Student: A tyrosine on a helix of our target, acylphosphatase, touches several side chains of a 76-residue minibinder.

The target is: MPNSTPQSQLIRAHVFVTGRVQGVGFRYSTVDTASQLGLTGWVRNLPDGRVEAVFEGVRDIVEDMVRWCHAGPPAAVVQDVAVEYEEPEGLRGFEVKRLVK

The starting binder is: DEDEDEDEDEAIIAAARRAARENSYLRRLFDELGSFRALALSALEDPDLLGYLRDIIGGYSDEEIRRALLRFLEAQ

Predicted structure:
Amino acid sequence: MPNSTPQSQLIRAHVFVTGRVQGVGFRYSTVDTASQLGLTGWVRNLPDGRVEAVFEGVRDIVEDMVRWCHAGPPAAVVQDVAVEYEEPEGLRGFEVKRLVK
Amino acid sequence: DEDEDEDEDEAIIAAARRAARENSYLRRLFDELGSFRALALSALEDPDLLGYLRDIIGGYSDEEIRRALLRFLEAQ
């Protein structure tokens, strides 16, 4: 059997999605998809019209999630997906992140 | 006309209630909010949630769903 829980394979992708991506179900579809894939992290709308997300998990699954972001939900028109890889924080769950009030 | 809109609105509400029972993430949102009325209010306040609901139930536009949710809330 391969290593049962290789922690060296956990990664964090920090993603910015540009296009017609707000008000089209992107945040909720992201939570739905990421949760089904077993990823942790969060998603939020930015004031400049982009969607920002963080995905933590197994490399192949995180890469699948980034690939999903290039399409998004049916009503989205994605123009660009910018990705930076970072050290995992050990996030738990997946949520829609609120703006600070 | 108005009768056709009312029939369509009822169909939309029925589809949304069904989705809230059957779709795993929408069911979680329903449980957290506590009622279909609360889910309807949230969807009217949040275009992203409305769009997600539209995609789950299928076959209707944002405007049609919004109209149905408003009629439902007015009848409460």
């Amino acid at each position: 059997m391969p290593n049962s829980t290789p922690q060296s394979q956990l990664i964090r992708a920090h993603v910015f999605v540009t296009g017609r991506v707000q008000g089209v179900g992107f945040r909720y579809s992201t939570v739905d998809t990421a949760s089904q894939l077993g990823l942790t992290g969060w998603v939020r709308n930015l004031p400049d019209g982009r969607v920002e997300a963080v995905f933590e998990g197994v490399r192949d699954i995180v890469e699948d999630m980034v690939r999903w972001c290039h399409a998004g939900p049916p009503a989205a028109v994605v123009q660009d997906v910018a990705v930076e890889y970072e050290e995992p924080e050990g996030l738990r769950g997946f949520e829609v992140k609120r703006l600070v009030k | 006309d108005e009768d056709e809109d009312e029939d369509e609105d009822e169909a939309i509400i029925a589809a949304a209630r069904r989705a809230a029972r059957e779709n795993s993430y929408l069911r979680r949102l329903f449980d957290e909010l506590g009622s279909f009325r609360a889910l309807a209010l949230s969807a009217l306040e949040d275009p992203d949630l409305l769009g997600y609901l539209r995609d789950i139930i299928g076959g209707y536009s944002d405007e049609e769903i919004r109209r149905a949710l408003l009629r439902f809330l007015e009848a409460q």

How do they meet?

Tutor: The structures and binding effects we discuss are all predictions, with no measurement behind them. That tyrosine, target Tyr28, meets binder Tyr25, Leu29, Asp46, Asp48, Leu49 and Tyr52. The binder also reaches the target loop around Gly23. Each round alters the running best, and only improvements carry forward.

Student: What's Asp48Trp, in binder helix 4, likely to do to binding?

Tutor: Greatly diminish it, by prediction. Asp48 hydrogen-bonds to the backbone of target Gly23, Val24, Gly25 and Arg27, and forms a salt bridge with Arg27. With tryptophan, no reliable bound arrangement emerges. A bulky, neutral ring presumably cannot replace a small carboxylate among backbone NH groups.

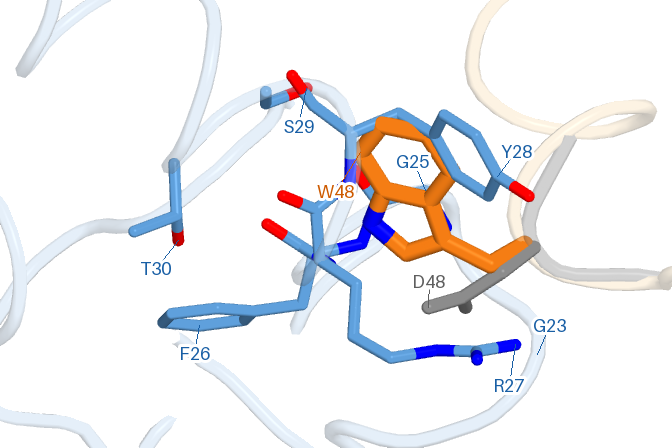
Asp48Trp near target Gly23, Gly25, Arg27 and Tyr28, with the old side chain gray, the new one orange and target residues blue. Throughout, dashed lines are the polar contacts of just the one model drawn; the text follows the consensus of the predictions, so the two can differ.

Student: After Asp48Gln, does the binder attach better than before?

Tutor: No, it is predicted to attach far less well, and its placement is uncertain. Glutamine can hydrogen-bond, but it is longer and uncharged, so polarity alone seems insufficient here.

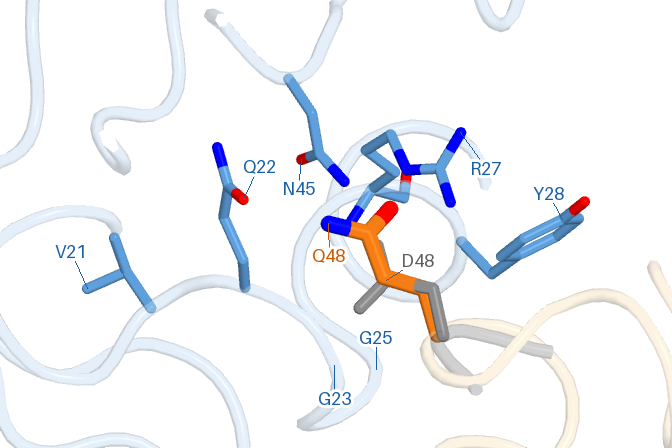
Asp48Gln with target Gly23, Gly25, Arg27 and Asn45.

Student: In what direction, if any, would Leu41Glu in helix 3 move binding?

Tutor: Upward in the prediction, so Glu41 joins the running best. Neither residue makes a lasting contact with the target, so the contacts don't explain the gain.

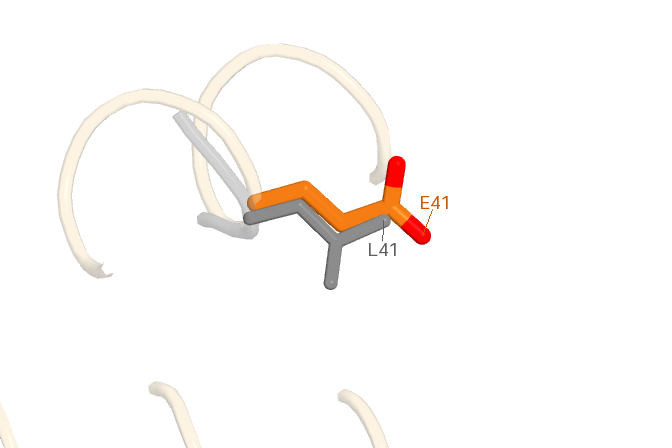
Leu41Glu on the binder.

Student: Does Leu49Val in helix 4 favour binding or disfavour it?

Tutor: It strongly disfavours it, as modelled. Leu49 rests against target Tyr28, while the valine variant finds no dependable placement. Valine is also hydrophobic, but it may be too short to reach the ring, and its branching near the backbone suits helices less well.

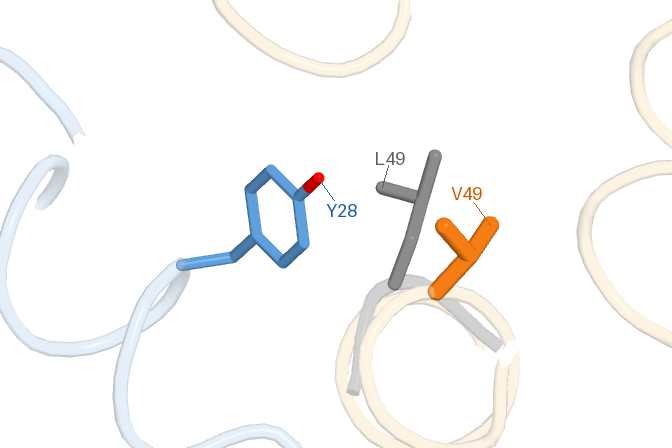
Leu49Val beside target Tyr28.

Student: What's Arg54Lys, also in helix 4, likely to do?

Tutor: Sharply diminish predicted binding. Arg54 only grazes target Val24 and Ala75, and lysine holds no regular contact. Keeping the positive charge is apparently not enough, though such light contacts hardly explain so large a loss.

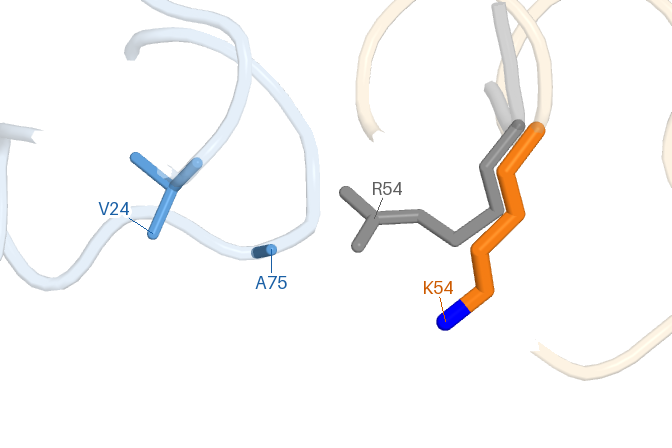
Arg54Lys with target Val24 and Ala75.

Student: Does the binder attach better after Gly51Ala in that helix?

Tutor: Yes, it is expected to, and Ala51 is kept alongside Glu41. Glycine merely brushes target Gly25, whereas alanine sits against target Val24, and binder Asp48 gains a hydrogen bond to the backbone of target Phe26. The added methyl probably fills a small nonpolar gap, and may also steady the helix.

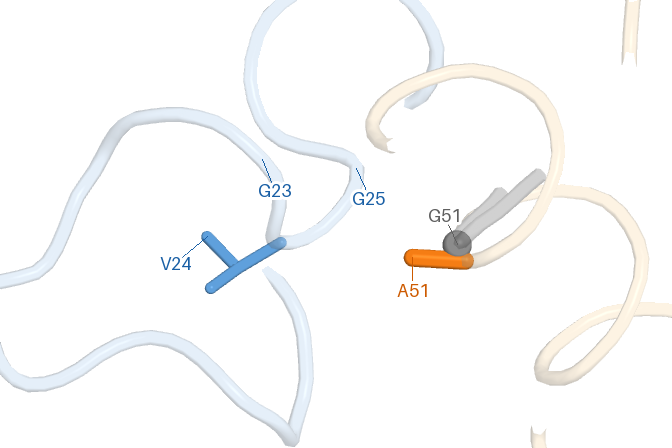
Gly51Ala beside target Gly23, Val24 and Gly25.

Student: Which way, if any, would Glu45Ala in helix 3 move binding?

Tutor: Computed binding stays about level, so Glu45 remains. Neither side chain engages the target consistently, which suggests this charge matters little to the interface.

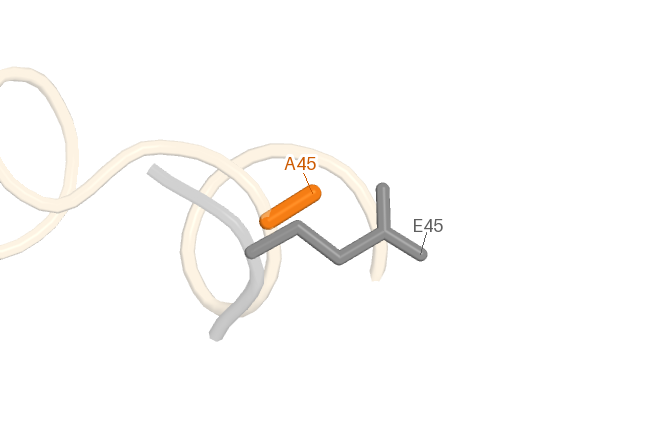
Glu45Ala on the binder.

Student: Does Arg54Met favour binding or disfavour it?

Tutor: It heavily disfavours predicted binding. The faint touches on target Val24 and Ala75 go, and binder Asp48 loses its hydrogen bond to the backbone of target Arg27. Since neither lysine's charge nor methionine's long chain serves as a substitute, arginine's guanidinium group may matter, though its role is unclear.

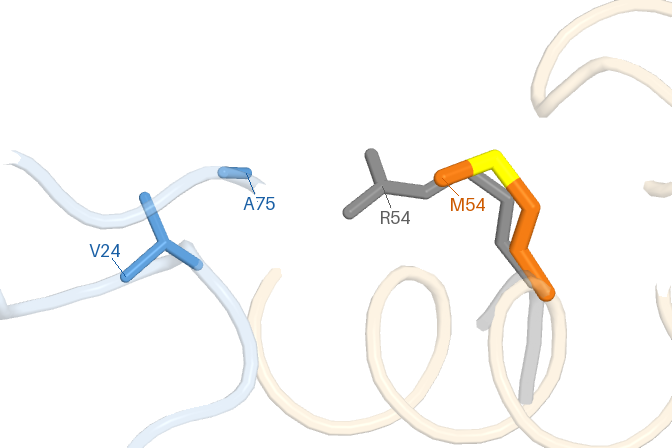
Arg54Met with target Val24 and Ala75.

Student: What's the likely effect of Ala43Met in helix 3?

Tutor: A large drop in modelled binding. Neither residue has a stable target contact, but binder Leu29 loses its packing against target Tyr28. Perhaps the larger side chain crowds the binder's own helices and shifts them.

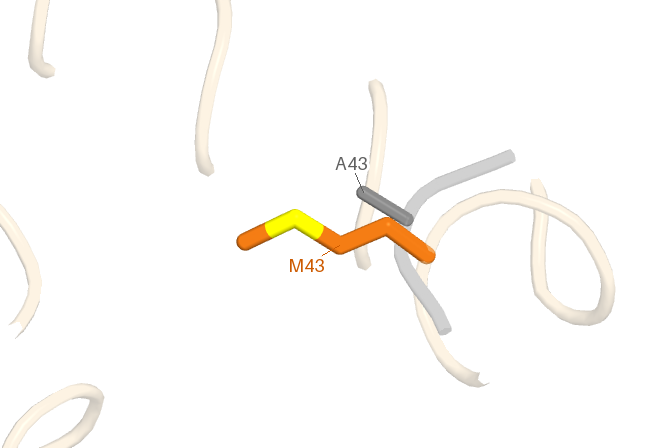
Ala43Met on the binder.

Student: With Asp48Tyr, does the binder attach better?

Tutor: No, far less well, the prediction says. In the running best, Asp48 bonds to the target backbone all the way from Gly23 to Arg27; with tyrosine, no convincing complex forms. Together with tryptophan and glutamine, this points to a pocket suited to a compact anion.

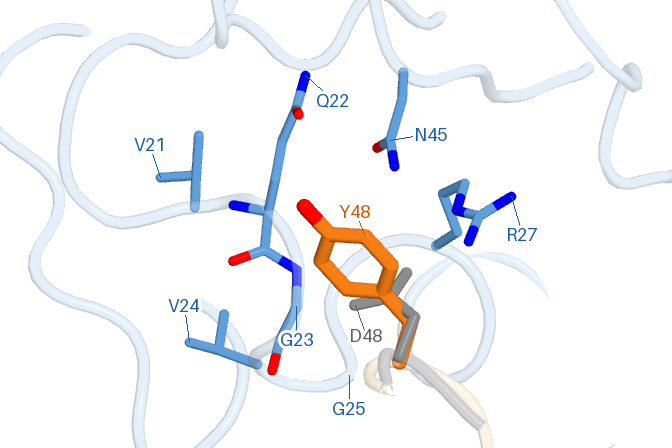
Asp48Tyr with target Gly23, Val24, Gly25 and Arg27.

Student: In what direction would Tyr52Met in helix 4 move binding, if at all?

Tutor: Steeply downward, as computed. Tyr52 lies against target Tyr28, Ser29 and Asp32 and hydrogen-bonds to Asp32, whereas the methionine variant cannot be placed with confidence. A flexible chain probably cannot replace both the broad ring and the hydroxyl, though this round doesn't separate their contributions.

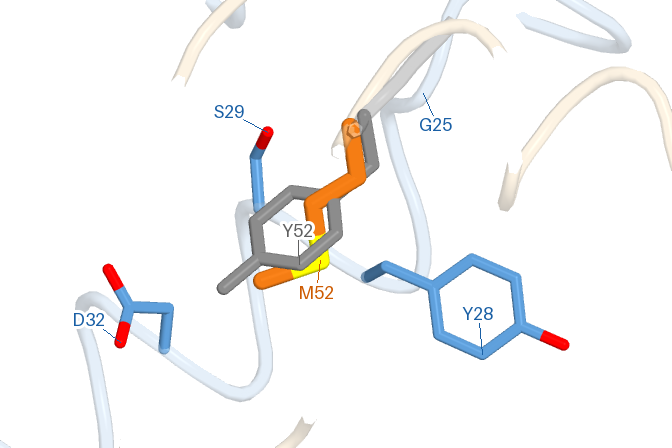
Tyr52Met with target Tyr28, Ser29 and Asp32.

Student: Is Tyr25Gln in helix 2 favourable or unfavourable?

Tutor: Unfavourable for predicted binding. Tyr25 packs against target Tyr28, Val31 and Asp32. Glutamine still touches the first two and hydrogen-bonds to Asp32 and the Tyr28 backbone. However, three bonds to the target backbone disappear: binder Arg28's to Phe94, and binder Asp48's to Phe26 and Arg27. The new polar contacts apparently don't repay those losses and the smaller nonpolar surface.

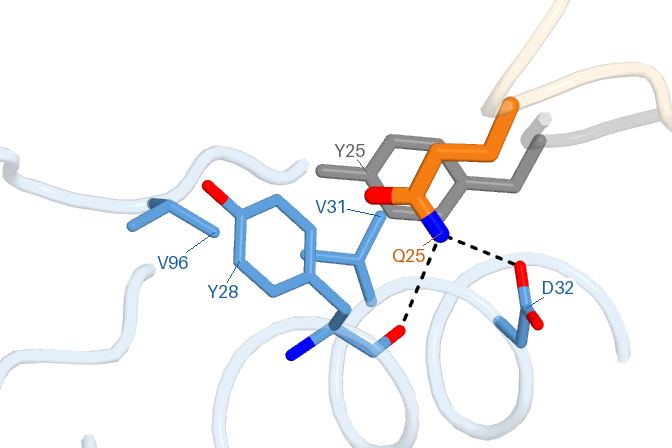
Tyr25Gln with target Tyr28, Val31 and Asp32.

Student: What's Leu29Phe, in the same helix, likely to do?

Tutor: It is expected to weaken binding greatly. Leucine leans on target Tyr28, but phenylalanine keeps no steady contact, and binder Arg28 loses its bond to the backbone of target Phe94. The rigid, larger ring may not fit where leucine does.

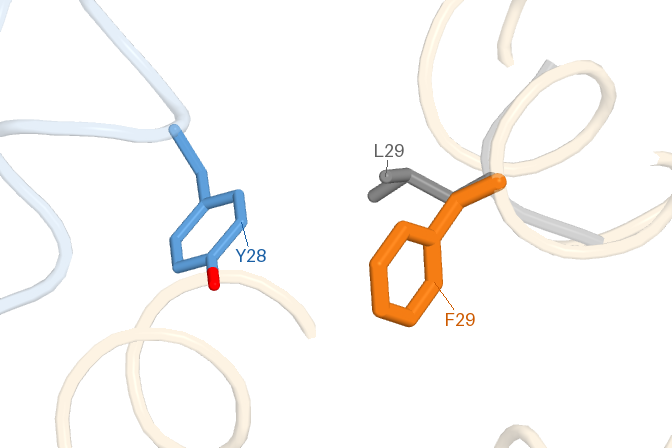
Leu29Phe with target Tyr28.

Student: Does the binder attach better after Arg66Glu in helix 5?

Tutor: No, about as before in the prediction, and Arg66 stays. The charge reverses, but neither residue has a persistent partner on the target.

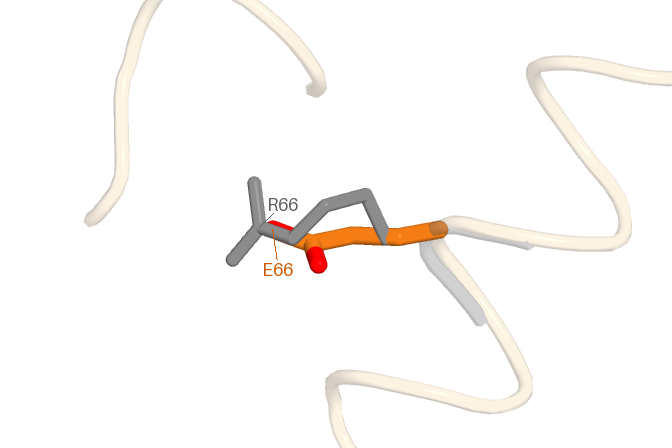
Arg66Glu on the binder.

Student: Where, if anywhere, would Tyr25Lys take binding?

Tutor: Far downward, as modelled. Lysine touches only target Asp32, giving up Tyr28 and Val31. Binder Tyr52 loses its packing and hydrogen bond with Asp32, and binder Arg28 its bond to target Phe94. A positive charge near aspartate looks attractive, but it seems a poor trade for covering the nonpolar patch.

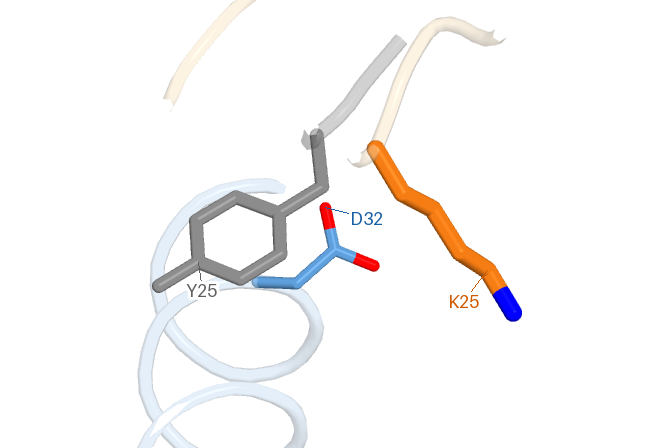
Tyr25Lys with target Asp32.

Student: Does Tyr25Val favour binding or disfavour it?

Tutor: It favours predicted binding, and Val25 joins Glu41 and Ala51 in the running best. Valine keeps the packing against target Tyr28, Val31 and Asp32. Binder Asp48 gains a hydrogen bond to target Asn45 while losing those to the Phe26 and Arg27 backbone. Glutamine loses those two as well, so they are unlikely to explain its decline alone. Position 25 seems to prefer a nonpolar surface without needing a ring.

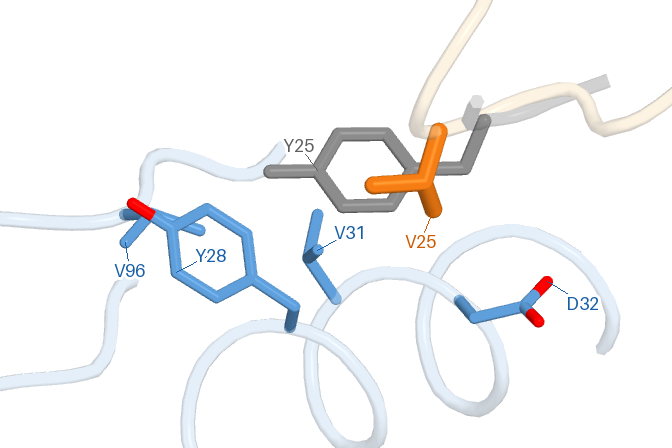
Tyr25Val with target Tyr28, Val31 and Asp32.

Student: What's Ala40Val in helix 3 likely to do?

Tutor: Likely nothing, going by the prediction, so Ala40 stays. Neither residue settles against the target, and the extra bulk appears tolerated.

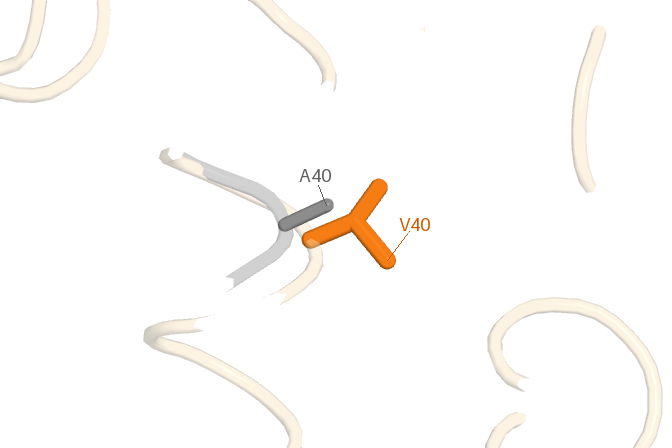
Ala40Val on the binder.

Student: After Pro47Asp, at the start of helix 4, is attachment any better?

Tutor: No, it is computed to be much the same, and Pro47 remains. Both residues just skim target Gly23. Binder Asp48 regains its bonds to the backbone of target Phe26 and Arg27 and loses the one to Asn45, suggesting that these two arrangements are comparable.

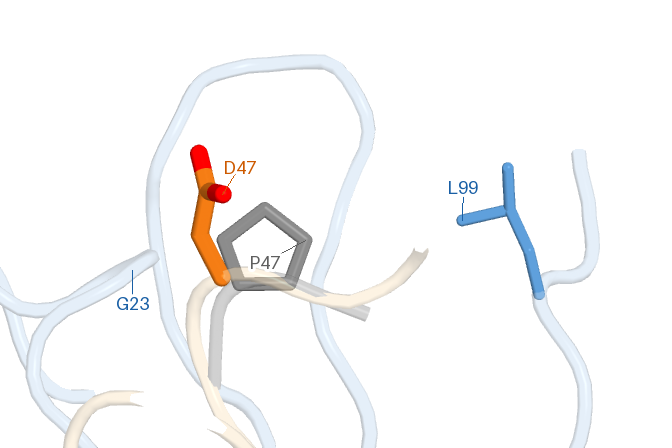
Pro47Asp with target Gly23 and Leu99.

Student: In what direction, if any, would Glu4Asp in helix 1 move binding?

Tutor: Predicted binding stays put, and the substitution isn't kept. It shortens an acidic side chain that has no sustained target contact in either form.

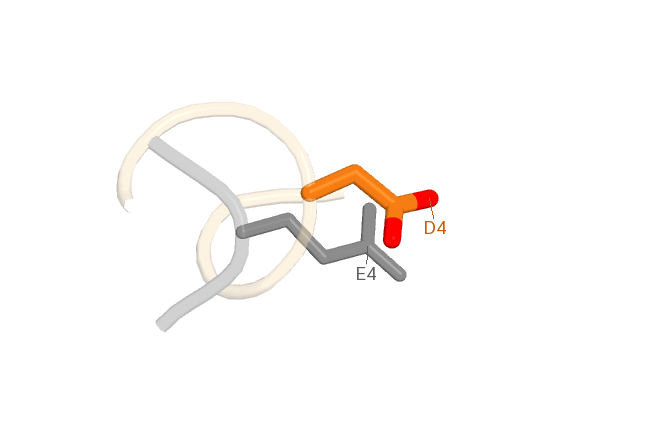
Glu4Asp on the binder.

Student: Which design is best overall?

Tutor: The one carrying Leu41Glu, Gly51Ala and Tyr25Val. It is predicted to bind far better than the start, with a confidently modelled interface.

Its sequence is: DEDEDEDEDEAIIAAARRAARENSVLRRLFDELGSFRALAESALEDPDLLAYLRDIIGGYSDEEIRRALLRFLEAQ

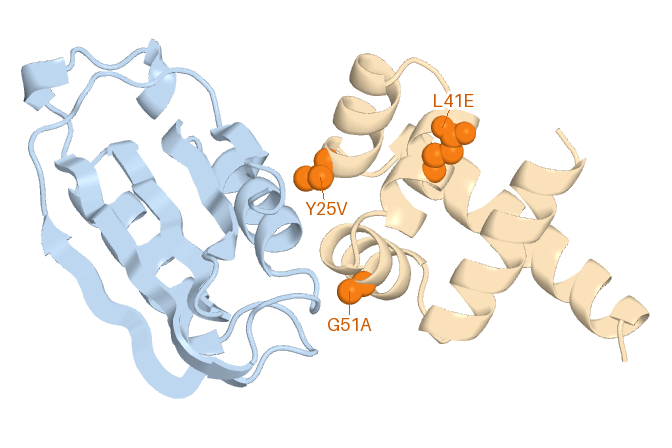
The whole final complex, with the target pale blue, the binder pale orange and the side chains from Tyr25Val, Leu41Glu and Gly51Ala as orange spheres.

Student: What does this target want from a binder?

Tutor: The predictions favour a small anion at binder position 48. Aspartate there bonds to the backbone of target Gly23 through Gly25 and to Asn45, and pairs with Arg27. Binder Asp46 also pairs with that arginine and bonds to target Tyr28, while binder Arg28 and Asp55 reach target Phe94 and Pro74, respectively, though no round tests those three.

Around target Tyr28, they favour closely fitted packing: leucines at binder positions 29 and 49, valine at 25, and tyrosine at 52, which also bonds to target Asp32. Alanine at 51 adds a methyl against target Val24. Binder Glu41, Ala43 and Arg54 are preferred too, for reasons their own contacts don't reveal.

They argue against neutral or bulky replacements at 48, polar or charged ones at 25, methionine at 52, and swapping the leucines for valine at 49 or phenylalanine at 29. Around this tyrosine, shape appears to matter as well as hydrophobicity.